The starting design was a 70-residue helical minibinder that laid its second and third helices against a largely helical, acidic surface of coronafacic acid synthetase from Streptomyces. All structures and outcomes described here were computed, and none was measured.

Target sequence: MSIEGTIKGILVEDLNVDHAPQDIIGTLSIRDDLGVDSLGFEELRARCEEEFKVNISEEDYGSDAFATVQALTALILRLTSTAAASGGQA

Starting binder sequence: SRAVELVLRALRDWVEEQGDVTAAEISDVGAALIRLAMRLSPEDEAARKRMTRDLIRAARGVVREHRANQ

This is the structural model for those sequences.
Amino acid sequence: MSIEGTIKGILVEDLNVDHAPQDIIGTLSIRDDLGVDSLGFEELRARCEEEFKVNISEEDYGSDAFATVQALTALILRLTSTAAASGGQA
Amino acid sequence: SRAVELVLRALRDWVEEQGDVTAAEISDVGAALIRLAMRLSPEDEAARKRMTRDLIRAARGVVREHRANQ
């Protein structure tokens, strides 16, 4: 499953957004269009860290990376690409 | 942990004292308290992640109870 598809699954199953996954277009605002509140964003960050085995910094969390599914997908892709150099052995 | 229980108790007490807060305000305060609690938690990453999930679930429960009582 793609990064974007996994994020949409989290939004639907864990955060209960009122959309089917196929209706979550990557450019929709997570806050305004999908109705995610502050606790929802905390859960989204935590679930992404767990699913993708990345650490999301406070700087990235406070940036526009969480504005849309497309932006969050790009962040996760960047973090997983950068982590390849760090030797992310468990 | 005792810090987690204290944070959740503080959130519930604050909500009861206010009487007319919105679900959005409770969510904002809950998220801020969770971030504070993470700065005070142990260095163990696994324990920290478990605490975060527990805190988020409990705080969302406070929001749900508040909405049901409105």
């Amino acid at each position: 499953m793609s990064i974007e598809g996994t994020i949409k699954g989290i939004l639907v199953e864990d955060l209960n957004v009122d959309h089917a996954p196929q209706d979550i277009i990557g450019t929709l605002s997570i806050r305004d269009d999908l109705g995610v509140d502050s606790l929802g964003f905390e859960e989204l960050r935590a679930r992404c860290e767990e699913e993708f085995k990345v650490n999301i910094s406070e700087e990235d969390y406070g940036s526009d990376a969480f504005a849309t599914v497309q932006a969050l997908t790009a962040l996760i892709l960047r973090l997983t690409s950068t982590a390849a150099a760090s030797g992310g052995q468990a | 942990s005792r810090a987690v229980e204290l944070v959740l108790r503080a959130l519930r007490d604050w909500v009861e004292e206010q009487g007319d807060v919105t679900a959005a305000e409770i969510s904002d305060v809950g998220a801020a308290l969770i971030r504070l609690a993470m700065r005070l938690s142990p260095e163990d990453e696994a324990a920290r992640k478990r605490m975060t999930r527990d805190l988020i679930r409990a705080a969302r429960g406070v929001v749900r109870e508040h909405r049901a009582n409105q």

On binder helix 2, Ser27 hydrogen-bonded to the target's Asp37 and to the backbone of its Ser38 and Leu39. Binder Asp28 and Ala31 both met target Ser38, while binder Arg35 lay against target Glu42 and formed a salt bridge with target Glu58. On helix 3, binder Ile56 rested on the target's Glu42 and Glu43, and binder Ala59 on its Leu39. Binder Arg53 and Arg60 formed salt bridges with target Glu50 and Glu43, respectively. Each mutant was made from, and compared with, the best design so far, called the baseline.

Introducing D28N into the binder lowered its predicted affinity. Asparagine resembles aspartate in shape but has no charge, and both residues hydrogen-bonded to target Ser38. Binder Lys49 also gained a hydrogen bond to target Asn55, so the contacts did not explain the decline. Asp28 was kept.

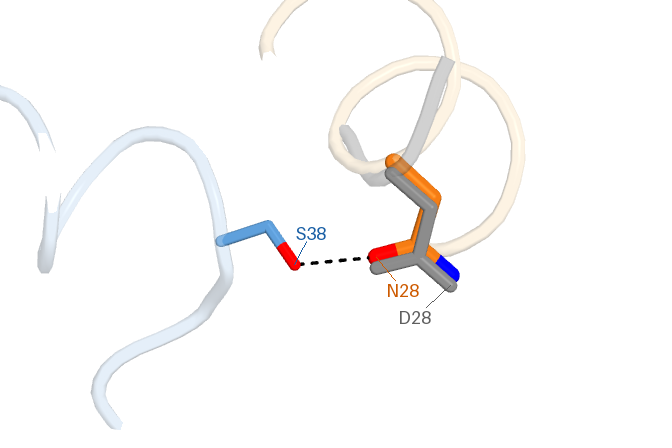
The D28N substitution beside target Ser38, with the old side chain in gray, the new one in orange and the target in blue. Throughout, dashed lines are the polar contacts of just the one model drawn; a bond that most other predictions lack is treated as absent in the text.

The modelled affinity of the G30W mutant was far lower than that of the baseline. Gly30, on binder helix 2, had only grazed target Leu39, and with tryptophan there the binder could not be placed reliably. The bulky ring probably found no room where there had been no side chain, and the mutant was discarded.

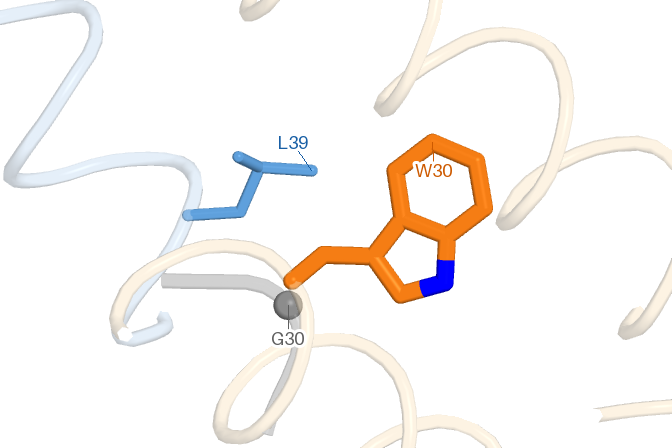
The G30W substitution with target Leu39.

With A59M, predicted binding was essentially unaffected. Methionine lay against target Leu39 as alanine had, which suggested that this helix 3 position could accept a longer nonpolar side chain without necessarily profiting from it. The baseline retained alanine.

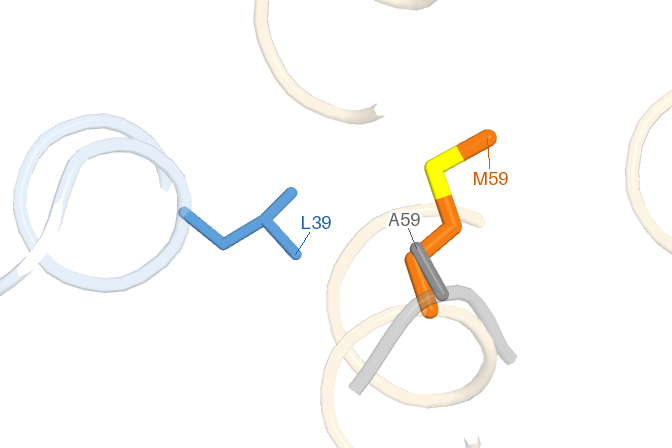
The A59M substitution with target Leu39.

The computed effect of A59M/R60E on binding was unfavorable. Binder Met59 still touched target Leu39, but position 60 lost its packing on that leucine, its hydrogen bond to the backbone of target Asp14 and its salt bridge with target Glu43. Binder Ser27 also lost its bond to the backbone of target Ser38, and binder Arg35 its packing on target Glu42. Since A59M alone had been neutral, the likely cause was R60E, which set a negative charge beside target Glu43. Neither substitution was kept.

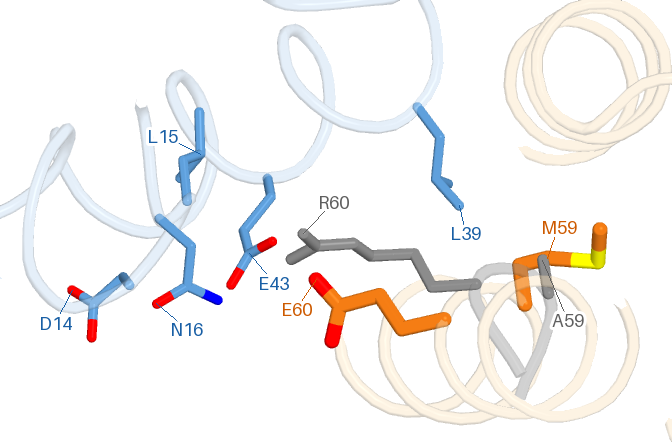
The A59M/R60E substitutions with target Asp14, Leu15, Asn16, Leu39 and Glu43.

A31P was predicted to destabilize the complex severely. Binder Ala31 had sat against target Ser38, whereas the proline mutant had no dependable binding orientation. Proline lacks the amide hydrogen needed for helical hydrogen bonding, so it may have distorted helix 2 where it met the target. Alanine stayed.

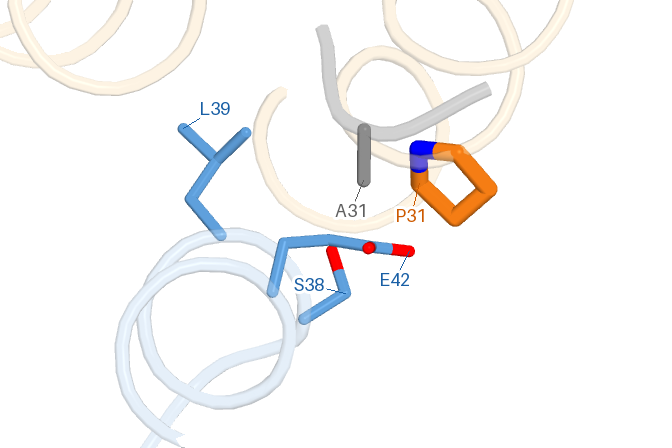
The A31P substitution with target Ser38, Leu39 and Glu42.

The P42K mutant was predicted to engage the target more strongly than the baseline did. Binder position 42 lay in a loop, and neither residue made lasting contact with the target, so the contacts offered no explanation. An added positive charge near an acidic surface, or a more flexible loop, might have helped. This mutant became the baseline.

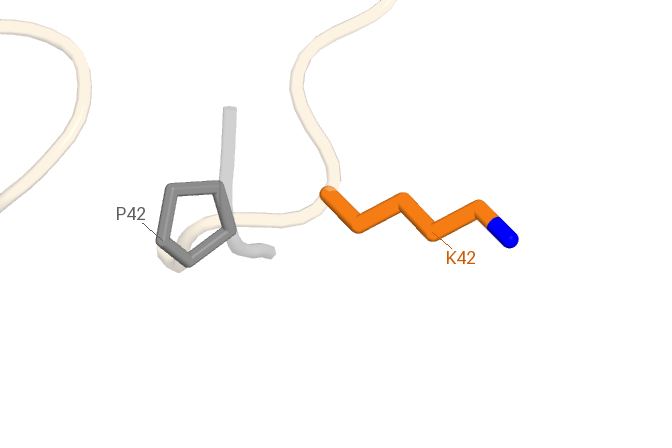
The P42K substitution, with no target residue near enough to be drawn.

Introducing R35K into this new baseline lowered its expected affinity. Here binder Arg35 packed against target Glu42 and Tyr61 and formed salt bridges with target Glu42 and Glu58, despite lying near target Arg45. Lysine preserved only the interactions with Glu42. Positive charge alone was apparently insufficient, perhaps because arginine reaches farther and its broad guanidinium group can serve several partners. Arg35 was retained.

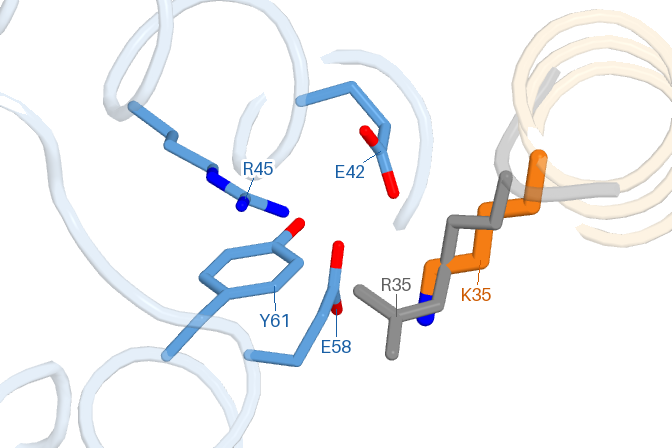
The R35K substitution with target Glu42, Arg45, Glu58 and Tyr61.

Compared with the baseline, the I34G/A59F mutant had a much lower computed affinity. Binder Ile34 had brushed target Leu39 and binder Ala59 had packed against it, but the mutant yielded no credible arrangement of the complex. Glycine could have loosened helix 2, or the rigid phenylalanine ring could have crowded the leucine. The effects could not be separated, and both substitutions were dropped.

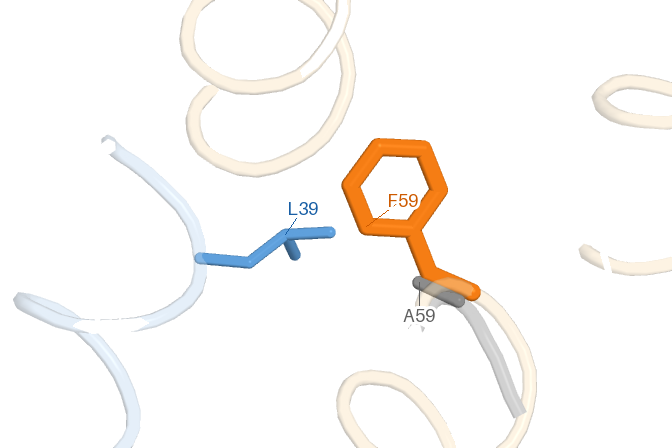
The A59F substitution near target Leu39, with the mutant laid onto the earlier design's pose.

With T52R, predicted binding improved. Thr52, on binder helix 3, had scarcely reached target Ala46. Arginine packed against that alanine and formed a salt bridge with target Glu49, which seemingly outweighed its closeness to the like charge of target Arg45. Elsewhere, binder Ala31 gained packing on target Glu42, while binder Arg35 lost its salt bridge to the same residue. T52R joined P42K in the baseline.

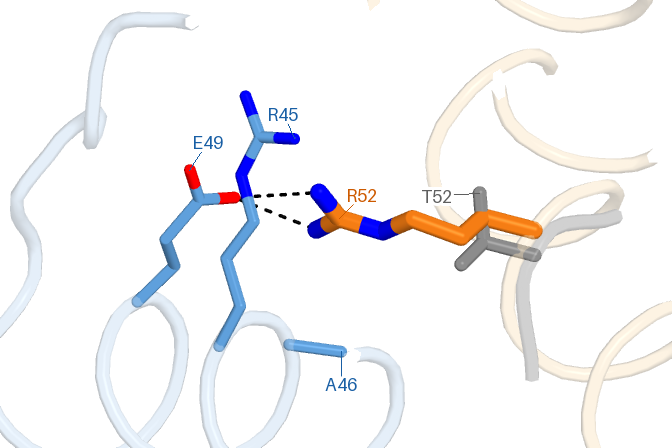
The T52R substitution with target Ala46, Glu49 and Arg45.

The modelled effect of A31H/R52P was strongly unfavorable. Binder Ala31 had fitted against target Ser38 and Glu42, and binder Arg52 had paired with target Glu49, but the mutant could not be positioned with confidence. A bulky histidine in a close-fitting spot and a proline within helix 3 were both plausible causes. The baseline stood.

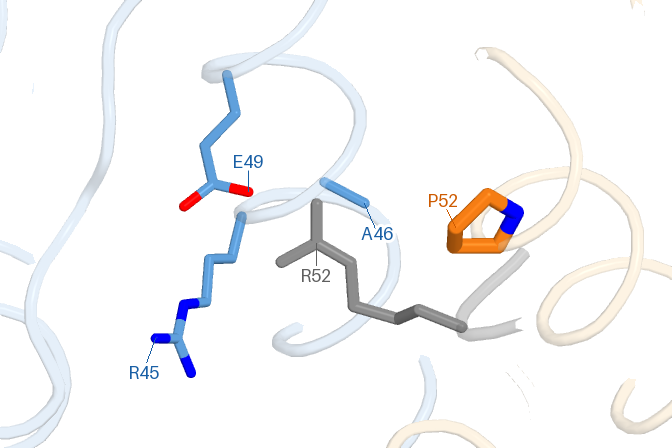
The R52P substitution with target Arg45, Ala46 and Glu49.

A31K/R52Y greatly destabilized the predicted complex, although it made new contacts. Binder Lys31 formed a salt bridge with target Glu42, and binder Tyr52 hydrogen-bonded to that glutamate while packing against it and target Ala46. Binder Arg35 regained its bridge to target Glu42, and hydrogen bonds appeared from binder Lys49 and Arg60 to target Asn55 and the target Leu15 backbone, respectively. However, position 52 lost the bridge to target Glu49, position 31 its packing on target Ser38, and Arg35 its packing on target Glu42 and Tyr61. Crowding around Glu42 or the missing bridge may have cost more than the new bonds returned. The pair was rejected.

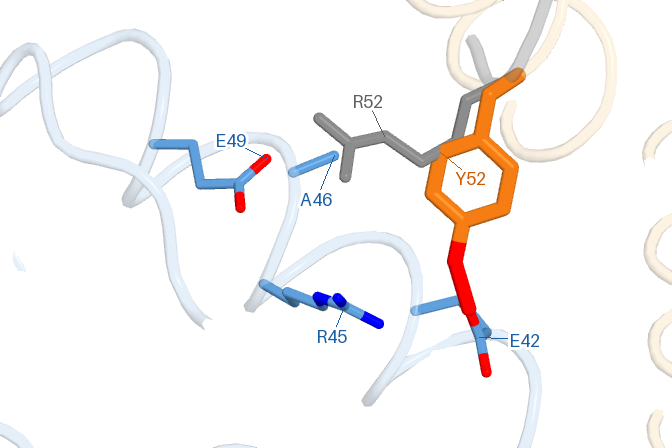
The R52Y substitution with target Glu42, Arg45, Ala46 and Glu49.

The E45A/R60Q mutant was expected to engage the target about as strongly as the baseline did. Binder Glu45 had made only glancing contact with target Asn55, and alanine made no steady contact. Binder Gln60 still packed against target Leu39 and replaced the salt bridge to target Glu43 with a hydrogen bond, while a bridge between binder Arg67 and target Asp37 disappeared. A neutral donor thus seemed tolerable at position 60, although removing the negative charge of Glu45 could have masked a loss. Neither substitution was adopted.

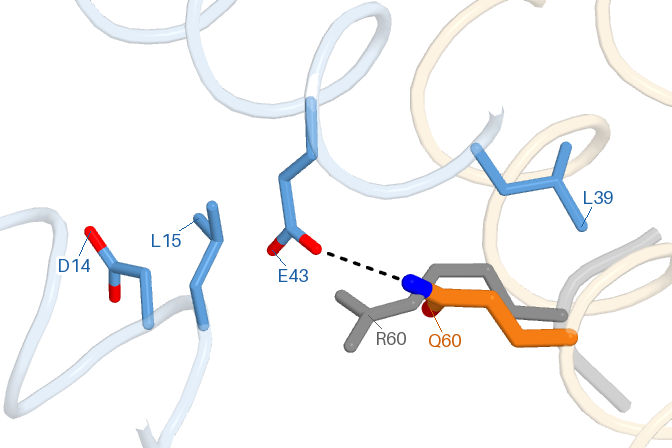
The R60Q substitution with target Asp14, Leu15, Leu39 and Glu43.

Introducing R53N/A59L raised the binder's predicted affinity. Binder Arg53 had packed against target Glu50 and formed a salt bridge with it, whereas asparagine offered a hydrogen bond. Binder Leu59 presented more nonpolar surface to target Leu39 than alanine could. In addition, binder Ile34 came to rest on target Glu42, and binder Lys49 hydrogen-bonded to target Asn55. The helices may have settled into a closer fit, but neither substitution was tested alone, and methionine had shown that size at position 59 was not enough. Both were carried forward.

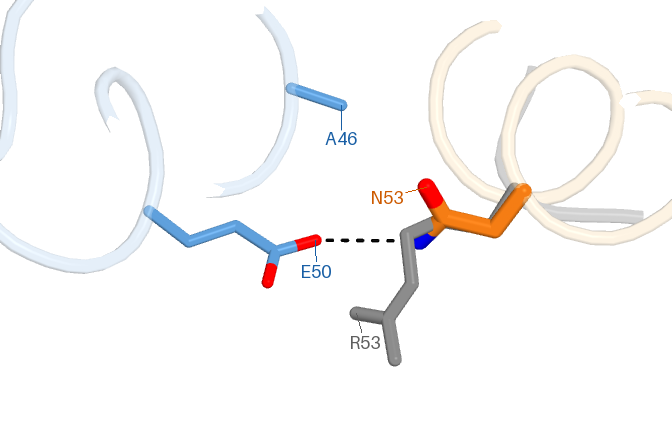
The R53N substitution with target Ala46 and Glu50.

The computed affinity of the R52L mutant fell far below that of the updated baseline. Leucine maintained the packing against target Ala46 but could not form a salt bridge with target Glu49, and the hydrogen bond from binder Lys49 to target Asn55 was also lost. Together with T52R, this suggested that the value of Arg52 lay mainly in its charged tip. Arginine was kept.

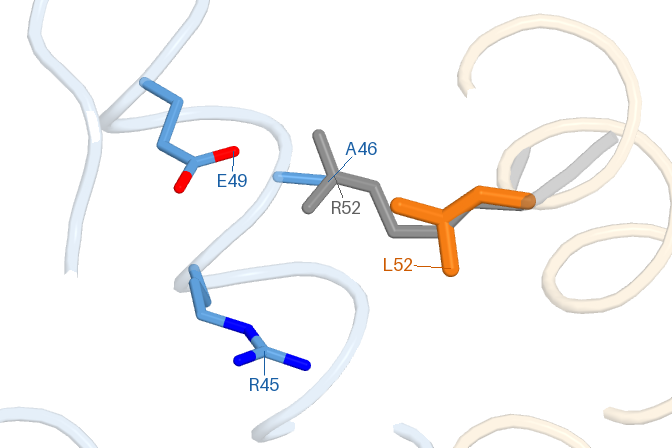
The R52L substitution with target Arg45, Ala46 and Glu49.

With A31S, modelled binding stayed about the same. Serine preserved the packing against target Ser38 and Glu42 and added a hydrogen bond to the latter. A hydroxyl must give up water to make such a bond, which may explain the lack of net gain. The baseline kept Ala31.

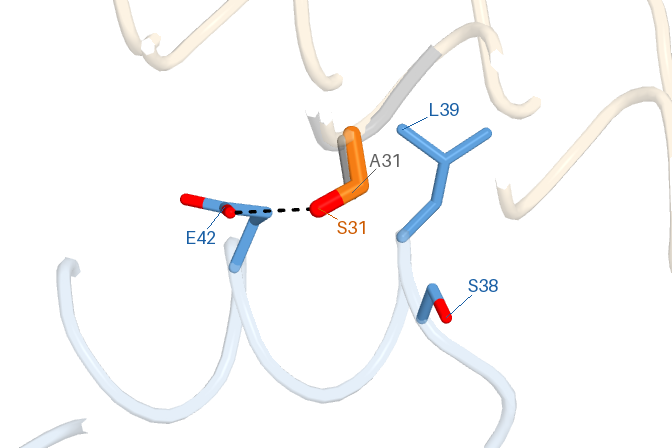
The A31S substitution with target Ser38, Leu39 and Glu42.

The predicted effect of I56V/L59N was highly unfavorable. Binder Ile56 had rested on target Glu42 and Glu43, and binder Leu59 on target Leu39, but no trustworthy placement emerged for the mutant. Shortening one side chain and making the other polar probably eroded the nonpolar face of helix 3, though the share of each was unknown. Both were discarded.

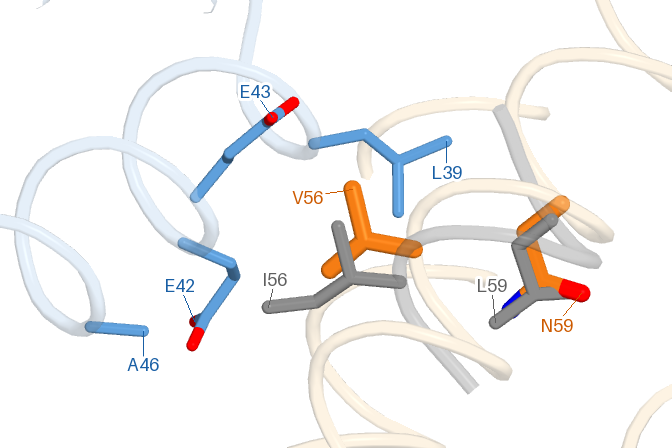
The I56V/L59N substitutions with target Leu39, Glu42, Glu43 and Ala46.

R60K/R67K stabilized the modelled complex. Binder Lys60 kept the salt bridge with target Glu43 and packed against that residue instead of target Leu39. Farther along helix 3, binder Lys67 made no steady contact, whereas arginine had paired with target Asp37. Lysine may have fitted Glu43 better, but the contacts did not clearly explain the gain, and neither substitution could be credited alone. Both were kept.

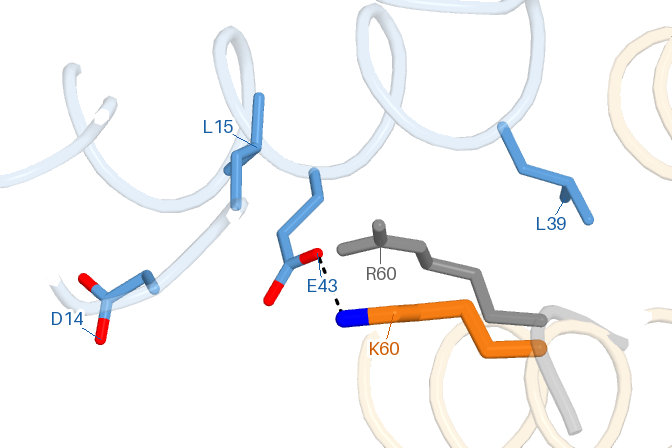
The R60K substitution with target Asp14, Leu15, Leu39 and Glu43.

The best design overall carried P42K/T52R/R53N/A59L/R60K/R67K. It was predicted to bind far better than the starting design, and its interface was modelled with confidence.

Final binder sequence: SRAVELVLRALRDWVEEQGDVTAAEISDVGAALIRLAMRLSKEDEAARKRMRNDLIRALKGVVREHKANQ

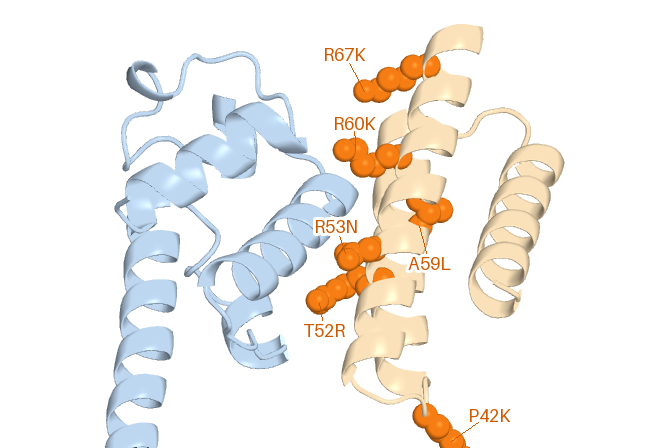
The whole final complex, with the target in pale blue, the binder in pale orange and the side chains that differ from the start as orange spheres.

The predictions favored a binder that met this target's glutamates with long, positive side chains. The clearest cases were binder Arg52, paired with target Glu49, and binder Arg35, which lay against target Glu42 and Tyr61 and outperformed lysine. Binder position 60, facing target Glu43, accommodated lysine, arginine or apparently glutamine. Amid these charges, the favored design placed nonpolar Ile56 against target Glu42 and Glu43, Ile34 against target Glu42, and Leu59 against target Leu39. Hydrogen bonds from binder Ser27, Asp28, Lys49 and Asn53 completed the interface, with aspartate preferred to asparagine at 28, and lysine was preferred to proline at binder loop position 42.

Where helix 2 approached the target, the predictions favored small residues, namely glycine at binder position 30 and alanine or serine at 31. They disfavored tryptophan at 30, proline within the binding helices, a negative charge at 60 and loss of the positive charge at 52. On the weaker evidence of paired substitutions, they also argued against large residues at 31, glycine at 34, a shorter side chain at 56, and an aromatic or polar one at 59.